# Reading a Designed Interface: A Binder for a Bacilli N-acetyltransferase

The target is an N-acetyltransferase from Bacilli.

Target sequence: MEFKFVELGGDAFAFRYDENGKMLAEITWTILGDVMVMDHTYVSPDLRGQGVAKKILDRAADYAREQDLKMEPVCSYVVTAFERYKEYEDVKV

Starting design, a minibinder: DEELREELEQILQDLKRAARAHMERAKRRGASERDYEQIAELFRRILRRNVKRIAREHGLSEEEAERIIDILFEKILEEMEEVLRQ

Structure prediction before any mutation:
């Protein structure tokens, strides 16, 4: 599953997954200095049960590591994931 | 409608929590008034993007969306001002 990097305009960005011309998943953030403010996560019901929300968050975390950025959990999925999984400790604000 | 209200309340609570955290960190490092204004502007942009998406999903007009943005941003700003008063 490949997530495409998308510029949303201004200081906002996303990773998206499209299938057959339909956007089925995305995670979005806005940059504040060296922080990615993670404000929205969407996964289509069509992808239910495949762990896509975790996969797309993992892609955003790898991007943060690559760019020396930190991640601020705002949307409820990312808040919950950062509490549940220890592997994000290196990218937490 | 109930779904609309729930989505707006969720984004409001998420943004209030994040805005407070950013303000607290900025205050601890002795940030300037310009820095606080930049944080407020950031959260207004995030709020606008999310409310416009929600408004589109529920068939609201641009004018209705802008009113919602103004109302919700006042609540976020109040949260941020409380940090500065502590």
């Amino acid at each position: 599953m490949e997530f495409k990097f998308v510029e949303l305009g201004g200081d906002a960005f996303a990773f998206r997954y499209d299938e057959n011309g339909k956007m089925l998943a995305e995670i979005t953030w806005t940059i504040l200095g060296d922080v990615m403010v993670m404000d929205h996560t969407y996964v289509s019901p069509d992808l239910r049960g495949q762990g896509v929300a975790k996969k797309i968050l993992d892609r955003a975390a790898d991007y943060a590591r690559e760019q020396d950025l930190k991640m601020e959990p705002v949307c409820s999925y990312v808040v919950t994931a950062f509490e549940r999984y220890k592997e994000y400790e290196d990218v937490k604000v | 409608d109930e779904e609309l209200r729930e989505e707006l309340e969720q984004i409001l609570q998420d943004l209030k929590r994040a805005a407070r955290a950013h303000m607290e960190r900025a205050k601890r490092r002795g940030a300037s008034e310009r820095d606080y204004e930049q944080i407020a502007e950031l959260f207004r942009r995030i709020l606008r993007r999310n409310v416009k998406r929600i408004a589109r999903e529920h068939g609201l007009s641009e004018e209705e969306a802008e009113r919602i943005i103004d109302i919700l941003f006042e609540k976020i700003l109040e949260e941020m001002e409380e940090v500065l008063r502590q």

Every structure and every binding outcome below is computed from modelled complexes of target and binder; none has been measured.

## The target's Ala12, Thr30 and Asp39

Problem: The first step makes one edit to the starting design, Arg49Leu, in the binder's second helix. I'm tempted to drop Arg49Leu from the panel. Would that mean missing a better binder?

Solution: No, drop it; binding is predicted to decline, and the starting design remains the running best. There, the binder's Arg49 lies against the target's Ala12, hydrogen-bonds to Thr30 and forms a salt bridge with Asp39. The variant's model is too uncertain to show what Leu49 does instead. A likely reason for the decline is that leucine has no charge to offer Asp39.

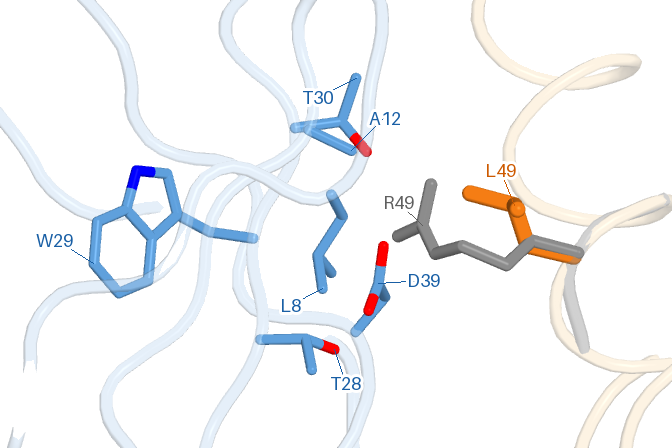
Arg49Leu laid onto the earlier design's pose, with the old side chain gray, the new one orange, and the target's Ala12, Thr30 and Asp39 among the residues in blue. Here and below, any dashes link polar atoms that lie close in one sampled model; the text goes by what most predictions agree on, which may be fewer bonds.

Problem: This step combines Ala21Pro in the binder's first helix with Leu42Tyr and Arg49Gln in its second. Answer with up, down, or flat: how does the triple variant affect predicted binding?

Solution: Down, so none of the three edits is kept. In the running best, Ala21 has no lasting contact with the target, Leu42 covers the target's Thr30 and Leu32, and Arg49 holds Ala12, Thr30 and Asp39. The new contacts cannot be read with confidence. Proline tends to disrupt helices, which may matter at position 21, but the step cannot divide the blame among its edits.

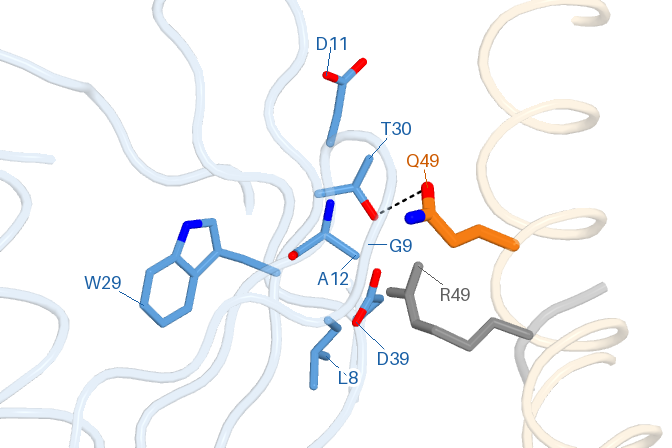
Close-up of Arg49Gln with the target's Asp11, Ala12, Thr30 and Asp39.

Problem: Now Gln10Tyr and Asp14Met, both in the binder's first helix, join Arg53His in the second. Summarise the predicted binding consequence of this variant for the target.

Solution: Reduced binding is expected, and the running best is unchanged. Before the edits, the binder's Gln10 grazes the target's Ser76, Asp14 lightly touches Val74, Cys75 and Ser76, and Arg53 both hydrogen-bonds to His40 and rests against it. No dependable arrangement emerges for the replacements. Arg53 has the most to lose, but these contacts alone cannot show which edit does the harm.

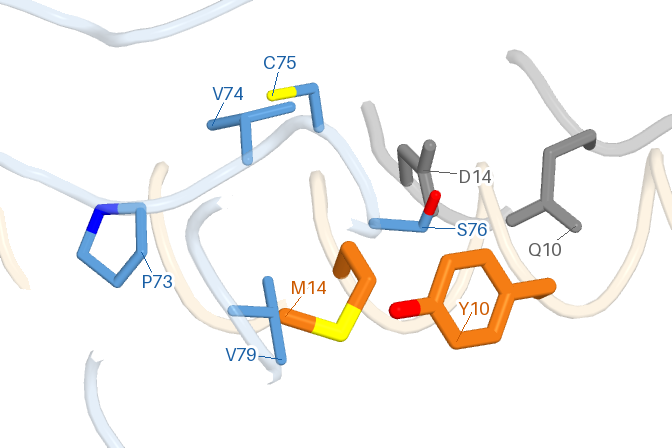
Close-up of Gln10Tyr and Asp14Met with the target's Val74, Cys75, Ser76 and Val79.

Problem: The next step returns to the second helix with a single edit, Arg49Phe. In what direction, if any, would Arg49Phe move binding to the target?

Solution: Downward, according to the prediction, and the binder keeps Arg49. That arginine touches the target's Ala12, hydrogen-bonds to Thr30 and pairs with Asp39; where Phe49 settles is unclear. Phenylalanine is large and aromatic but uncharged, so it probably cannot make up for the lost salt bridge.

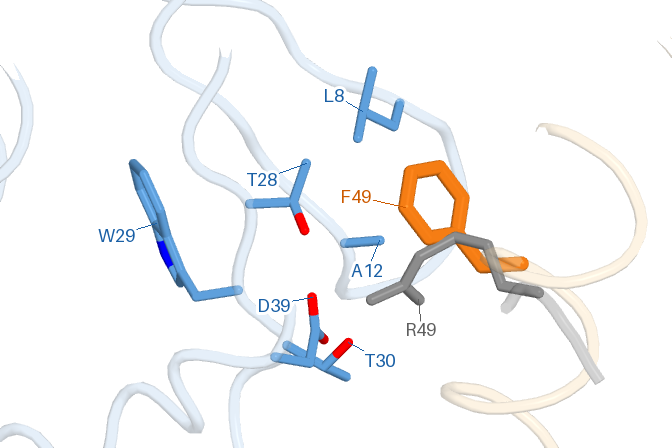
Close-up of Arg49Phe with the target's Ala12, Trp29, Thr30 and Asp39.

Problem: One helical turn earlier, this step makes the edit Ile46Ser. Which direction does the predicted affinity for the target move with Ile46Ser?

Solution: Downward, and the running best carries on with Ile46. This binder residue nestles against the target's Thr30, Val37 and Asp39. The model gives no trustworthy view of Ser46. Serine is smaller and more polar than isoleucine, so it likely gives up greasy contact, especially with Val37.

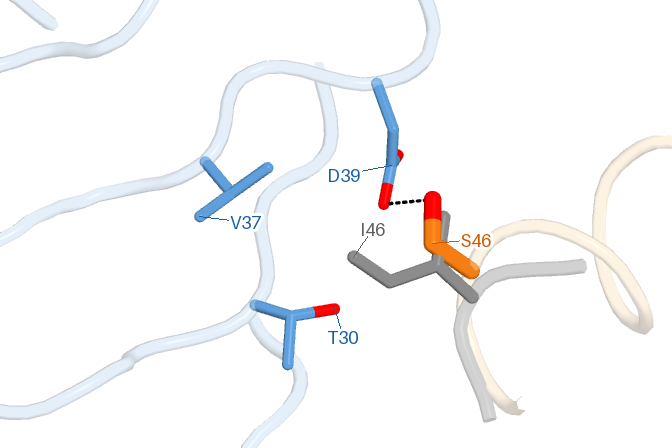
Close-up of Ile46Ser with the target's Thr30, Val37 and Asp39.

## From the target's Val74 to Asp39

Problem: This step makes the edit Ala18Phe in the binder's first helix. Does Ala18Phe reduce binding to the target?

Solution: Yes, it is predicted to reduce it, and Ala18 stays in the running best. The binder's Ala18 sits against the target's Val74, while the contacts of Phe18 cannot be settled. Phenylalanine is far bulkier than alanine, so crowding beside Val74 is a reasonable suspicion.

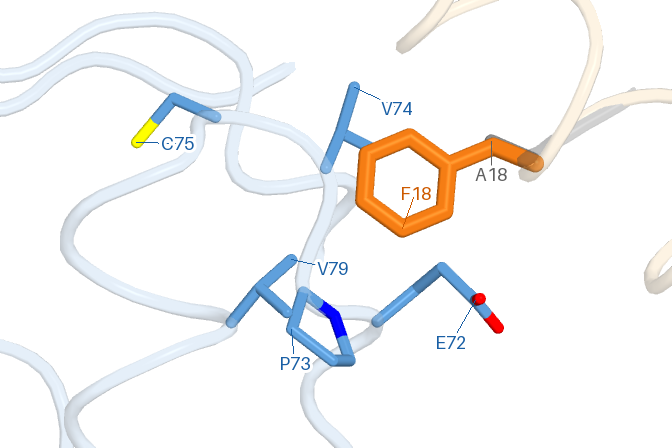
Ala18Phe laid onto the earlier design's pose, with the target's Glu72, Val74, Cys75 and Val79.

Problem: Three edits arrive together: Asp14Phe in the first helix, and Ile46Tyr and Asn50His in the second. I'm tempted to drop this variant from the panel. Would that mean missing a better binder?

Solution: No, drop it; the predicted binding is weaker, and all three original residues remain. Asp14 skims the target's Val74, Cys75 and Ser76, Ile46 lies on Thr30, Val37 and Asp39, and Asn50 brushes Asp39 and His40. What replaces these contacts is uncertain. Tyr46 and Phe14 are both larger than the residues they replace, so poor fit is possible, but no single edit can be held responsible.

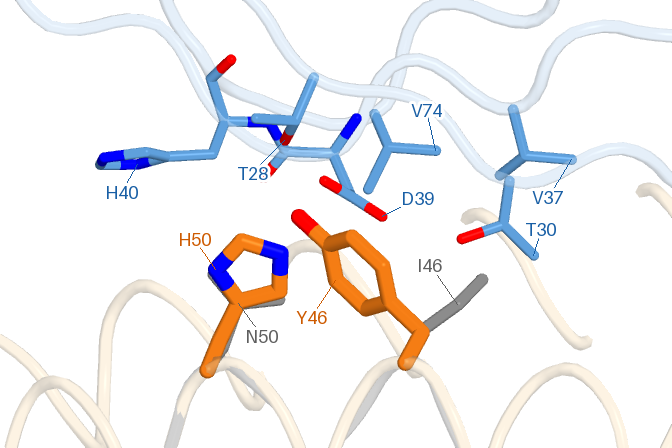
Ile46Tyr and Asn50His laid onto the earlier design's pose, with the target's Thr30, Val37, Asp39 and His40.

Problem: Position 49 of the second helix changes again, this time through Arg49Tyr alone. Answer with up, down, or flat: how does Arg49Tyr affect predicted binding?

Solution: Down, which leaves the running best as it was. Arg49 brings contact with the target's Ala12, a hydrogen bond to Thr30 and a salt bridge with Asp39, and the modelling does not establish a stable role for Tyr49. Tyrosine can hydrogen-bond, but it normally carries no positive charge, and that is probably what Asp39 misses.

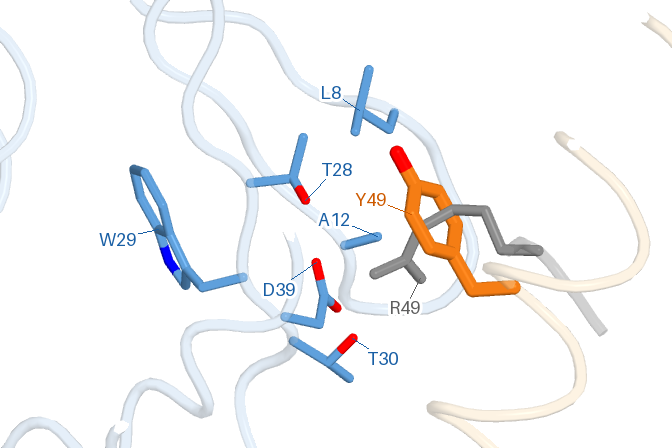
Close-up of Arg49Tyr with the target's Ala12, Trp29, Thr30 and Asp39.

## The target's Leu32, His40 and Asp11

Problem: The edit here is Leu42Met, in the binder's second helix. Summarise the predicted binding consequence of Leu42Met for the target.

Solution: Reduced binding is predicted, and Leu42 is retained. Leu42 covers the target's Thr30 and Leu32. Met42 has no reliably modelled contacts, and since methionine is also hydrophobic, the available contacts do not explain the decline.

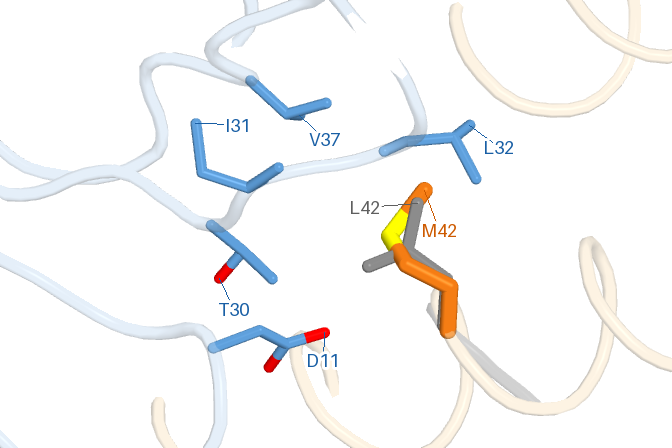
Close-up of Leu42Met with the target's Thr30, Leu32 and Val37.

Problem: Further along the same helix, the step makes the edit Arg53Met. In what direction, if any, would Arg53Met move binding to the target?

Solution: Downward, the prediction says, so Arg53 is kept. The binder's Arg53 hydrogen-bonds to the target's His40 and packs alongside it; the placement of Met53 is not dependable. Methionine's side chain is a poor hydrogen-bonding partner, so loss of that bond is a plausible cause.

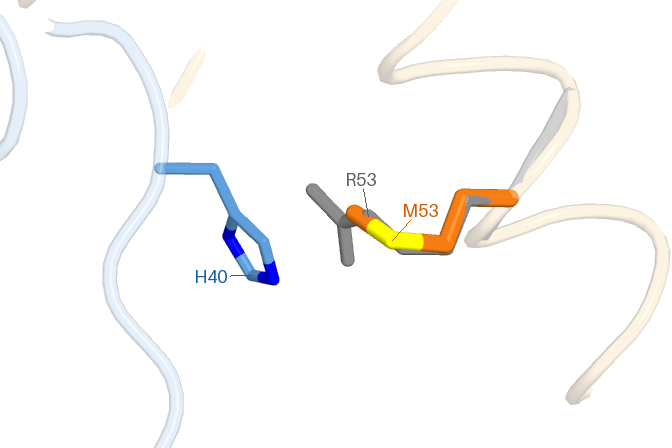
Arg53Met laid onto the earlier design's pose, with the target's His40.

Problem: This step joins Arg25Met in the first helix to Arg45Tyr and Asn50Phe in the second. Which direction does the predicted affinity for the target move with the three edits?

Solution: Downward, and none of them is carried forward. In the running best, Arg25 forms a salt bridge with the target's Glu72, Arg45 forms another with Asp11, and Asn50 glances off Asp39 and His40. The new side chains cannot be placed securely. Two positive charges disappear opposite acidic residues, which may well be costly, though the step does not test either loss alone.

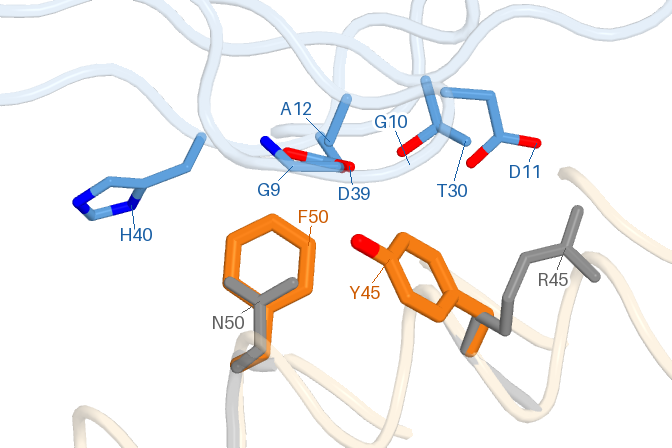
Arg45Tyr and Asn50Phe laid onto the earlier design's pose, with the target's Asp11, Ala12, Asp39 and His40.

## The target's Glu72 and Leu32

Problem: A single edit, His22Arg, falls in the middle of the binder's first helix. Does His22Arg reduce binding to the target?

Solution: No, it is predicted to increase it, and by a large margin. The running best now carries Arg22. Where His22 rests against the target's Glu72, Arg22 forms a salt bridge with it, and the binder's Asp14 also settles against Cys75. The gain plausibly reflects arginine's firm positive charge meeting an acidic residue.

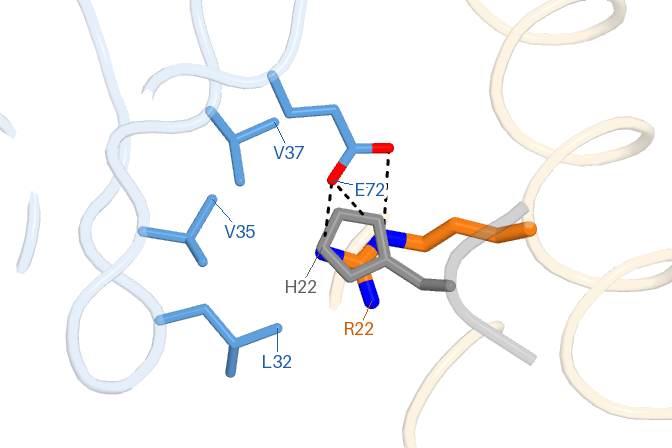
Close-up of His22Arg with the target's Leu32, Val37 and Glu72.

Problem: With Arg22 in place, this step adds Leu15Asn and Arg25Tyr in the first helix and Arg49Glu in the second. I'm tempted to drop this variant from the panel. Would that mean missing a better binder?

Solution: No, drop it; a large loss of binding is predicted, and the running best is untouched. Leu15 only skims the target's Val74, but Arg25 pairs with Glu72, and Arg49 contacts Ala12, Thr30 and Asp39. The replacements' contacts stay unresolved. Glu49 would place a negative charge near the negative Asp39, a likely contributor, although its share cannot be separated from the others.

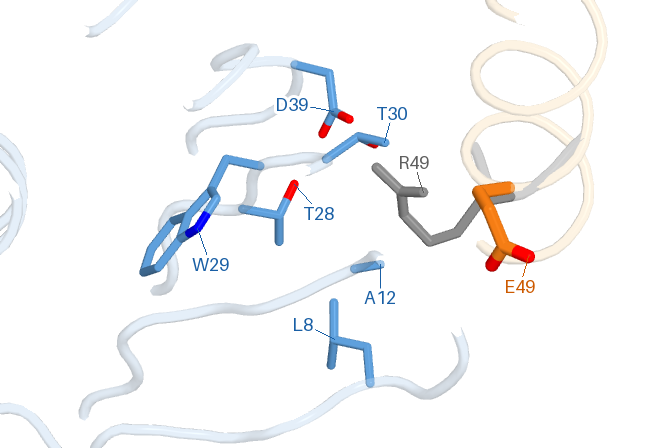
Arg49Glu laid onto the earlier design's pose, with the target's Ala12, Thr30 and Asp39.

Problem: Three edits cluster in the second helix: Gln38Glu, Leu42Val and Phe43Tyr. Answer with up, down, or flat: how does this variant affect predicted binding?

Solution: Up, and by a wide margin; all three edits join Arg22 in the running best. Beforehand, Gln38 and Phe43 have no steady contact with the target, and Leu42 merely grazes Thr30 and Leu32. Afterwards, Glu38 and Val42 both lie against Leu32, while Tyr43 lightly touches Leu32, Val37, Glu72 and Val74. Arg22 gives up its salt bridge with Glu72 and rests on Leu32 instead, Arg25 gains contact with Val93, and Asp14 shifts from Cys75 to Val74. Fuller cover over the hydrophobic Leu32 may explain the gain, but the three edits share the credit.

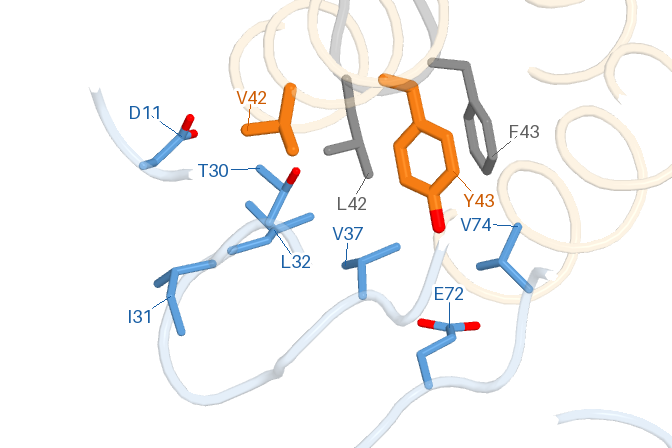
Close-up of Leu42Val and Phe43Tyr with the target's Thr30, Leu32, Val37, Glu72 and Val74.

## The target's Val74, and back to His40

Problem: Position 18 of the first helix changes again, now through Ala18Gly. Summarise the predicted binding consequence of Ala18Gly for the target.

Solution: Enhanced binding is predicted, a plain improvement, and Gly18 enters the running best. Ala18 sits against the target's Val74, whereas Gly18 only grazes Val74 and Glu72. Asp14 regains contact with Cys75 while keeping Val74. Perhaps the smaller residue eases a tight spot, which would also fit the poor showing of Phe18.

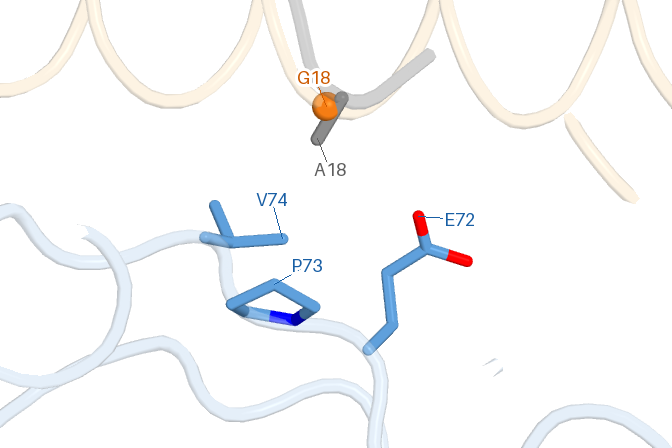
Close-up of Ala18Gly with the target's Glu72, Pro73 and Val74.

Problem: This step combines Arg17Gln and Arg22Leu in the first helix with Ile46Trp in the second. In what direction, if any, would the variant move binding to the target?

Solution: Downward, and steeply, by the prediction; the running best keeps all three of its residues. Its Arg17 hydrogen-bonds to the backbone of the target's Val74, Arg22 lies on Leu32, and Ile46 contacts Thr30, Val37 and Asp39. Nothing firm can be said about the new contacts. Losing two positive charges and adding a bulky tryptophan could each hurt, but the step does not separate them.

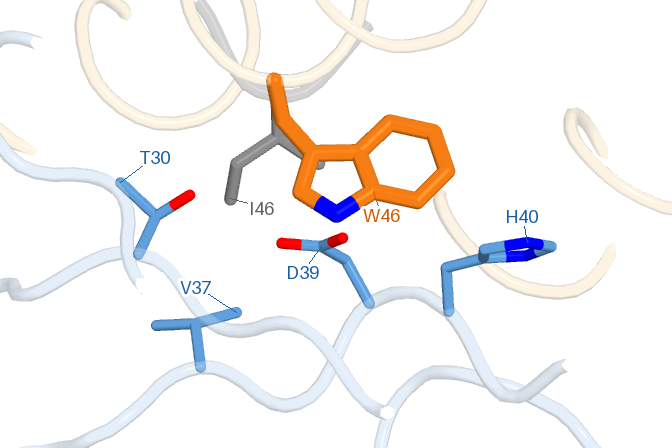
Ile46Trp laid onto the earlier design's pose, with the target's Thr30, Val37, Asp39 and His40.

Problem: The edit in this step is Arg53Leu, near the end of the contacting stretch of the second helix. Which direction does the predicted affinity for the target move with Arg53Leu?

Solution: Downward, so Arg53 stays. Arg53 hydrogen-bonds to the target's His40 and packs against it, while Leu53 scarcely reaches it. The binder's Arg49 also loses its contact with Ala12. Leucine cannot form a side-chain hydrogen bond, which probably accounts for part of the loss.

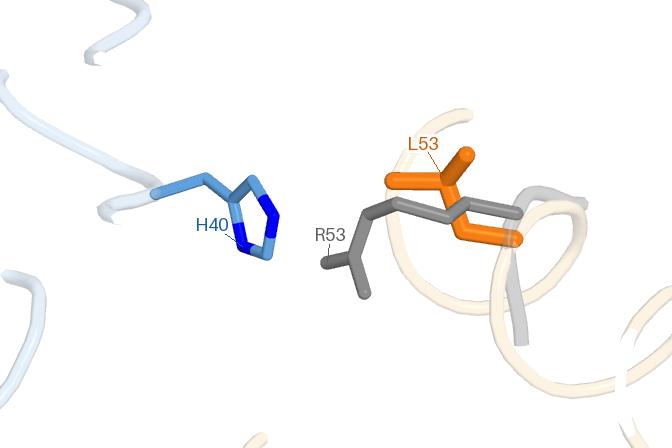
Close-up of Arg53Leu with the target's His40.

The last running best is therefore the overall best. It carries His22Arg, Gln38Glu, Leu42Val, Phe43Tyr and Ala18Gly, and is predicted to bind far better than the starting design.

Final design: DEELREELEQILQDLKRGARARMERAKRRGASERDYEEIAEVYRRILRRNVKRIAREHGLSEEEAERIIDILFEKILEEMEEVLRQ

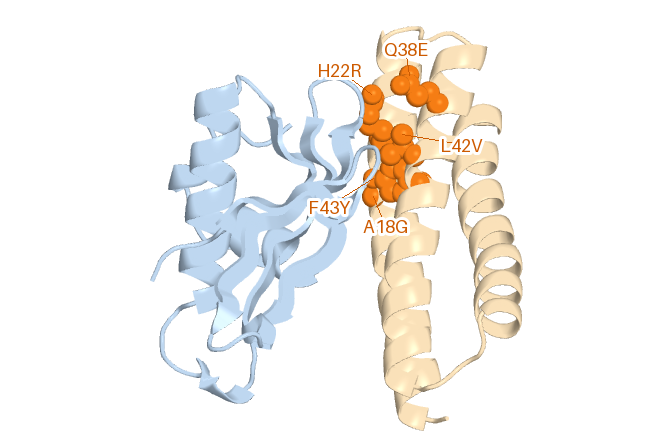
The whole final complex, with the target pale blue, the binder pale orange, and the side chains that differ from the start shown as orange spheres.

## What this target wants from a binder

The predictions favor a binder whose second helix keeps arginine at 49 and 53. At 49, leucine, phenylalanine and tyrosine each fall short alone, and glutamine and glutamate do so in combinations. The consistent lesson is to keep a positive charge facing the target's Asp39. At 53, methionine and leucine fail alone and histidine fails in company, which favors arginine's hydrogen bond and contact with His40.

Between them, position 46 suits isoleucine, set against Thr30, Val37 and Asp39. Serine is predicted worse by itself; tyrosine and tryptophan appear only in losing combinations, so the case against bulk there is weaker.

In the first helix, the predictions favor arginine over histidine at 22, even though its partner shifts from Glu72 to Leu32 as the design changes. Position 18 favors a very small residue beside Val74: glycine improves on alanine, and phenylalanine is worse.

Over Leu32, valine at 42 works alongside Glu38 and Tyr43, but none of these three is tested alone. Arginines at 17, 25 and 45 are worth keeping for their contacts with Val74, Glu72 and Asp11, with some doubt, since their replacements are only ever tried in groups. Above all, the predictions advise against removing positive charge opposite the target's acidic residues, or crowding the binder's first helix where it passes Val74.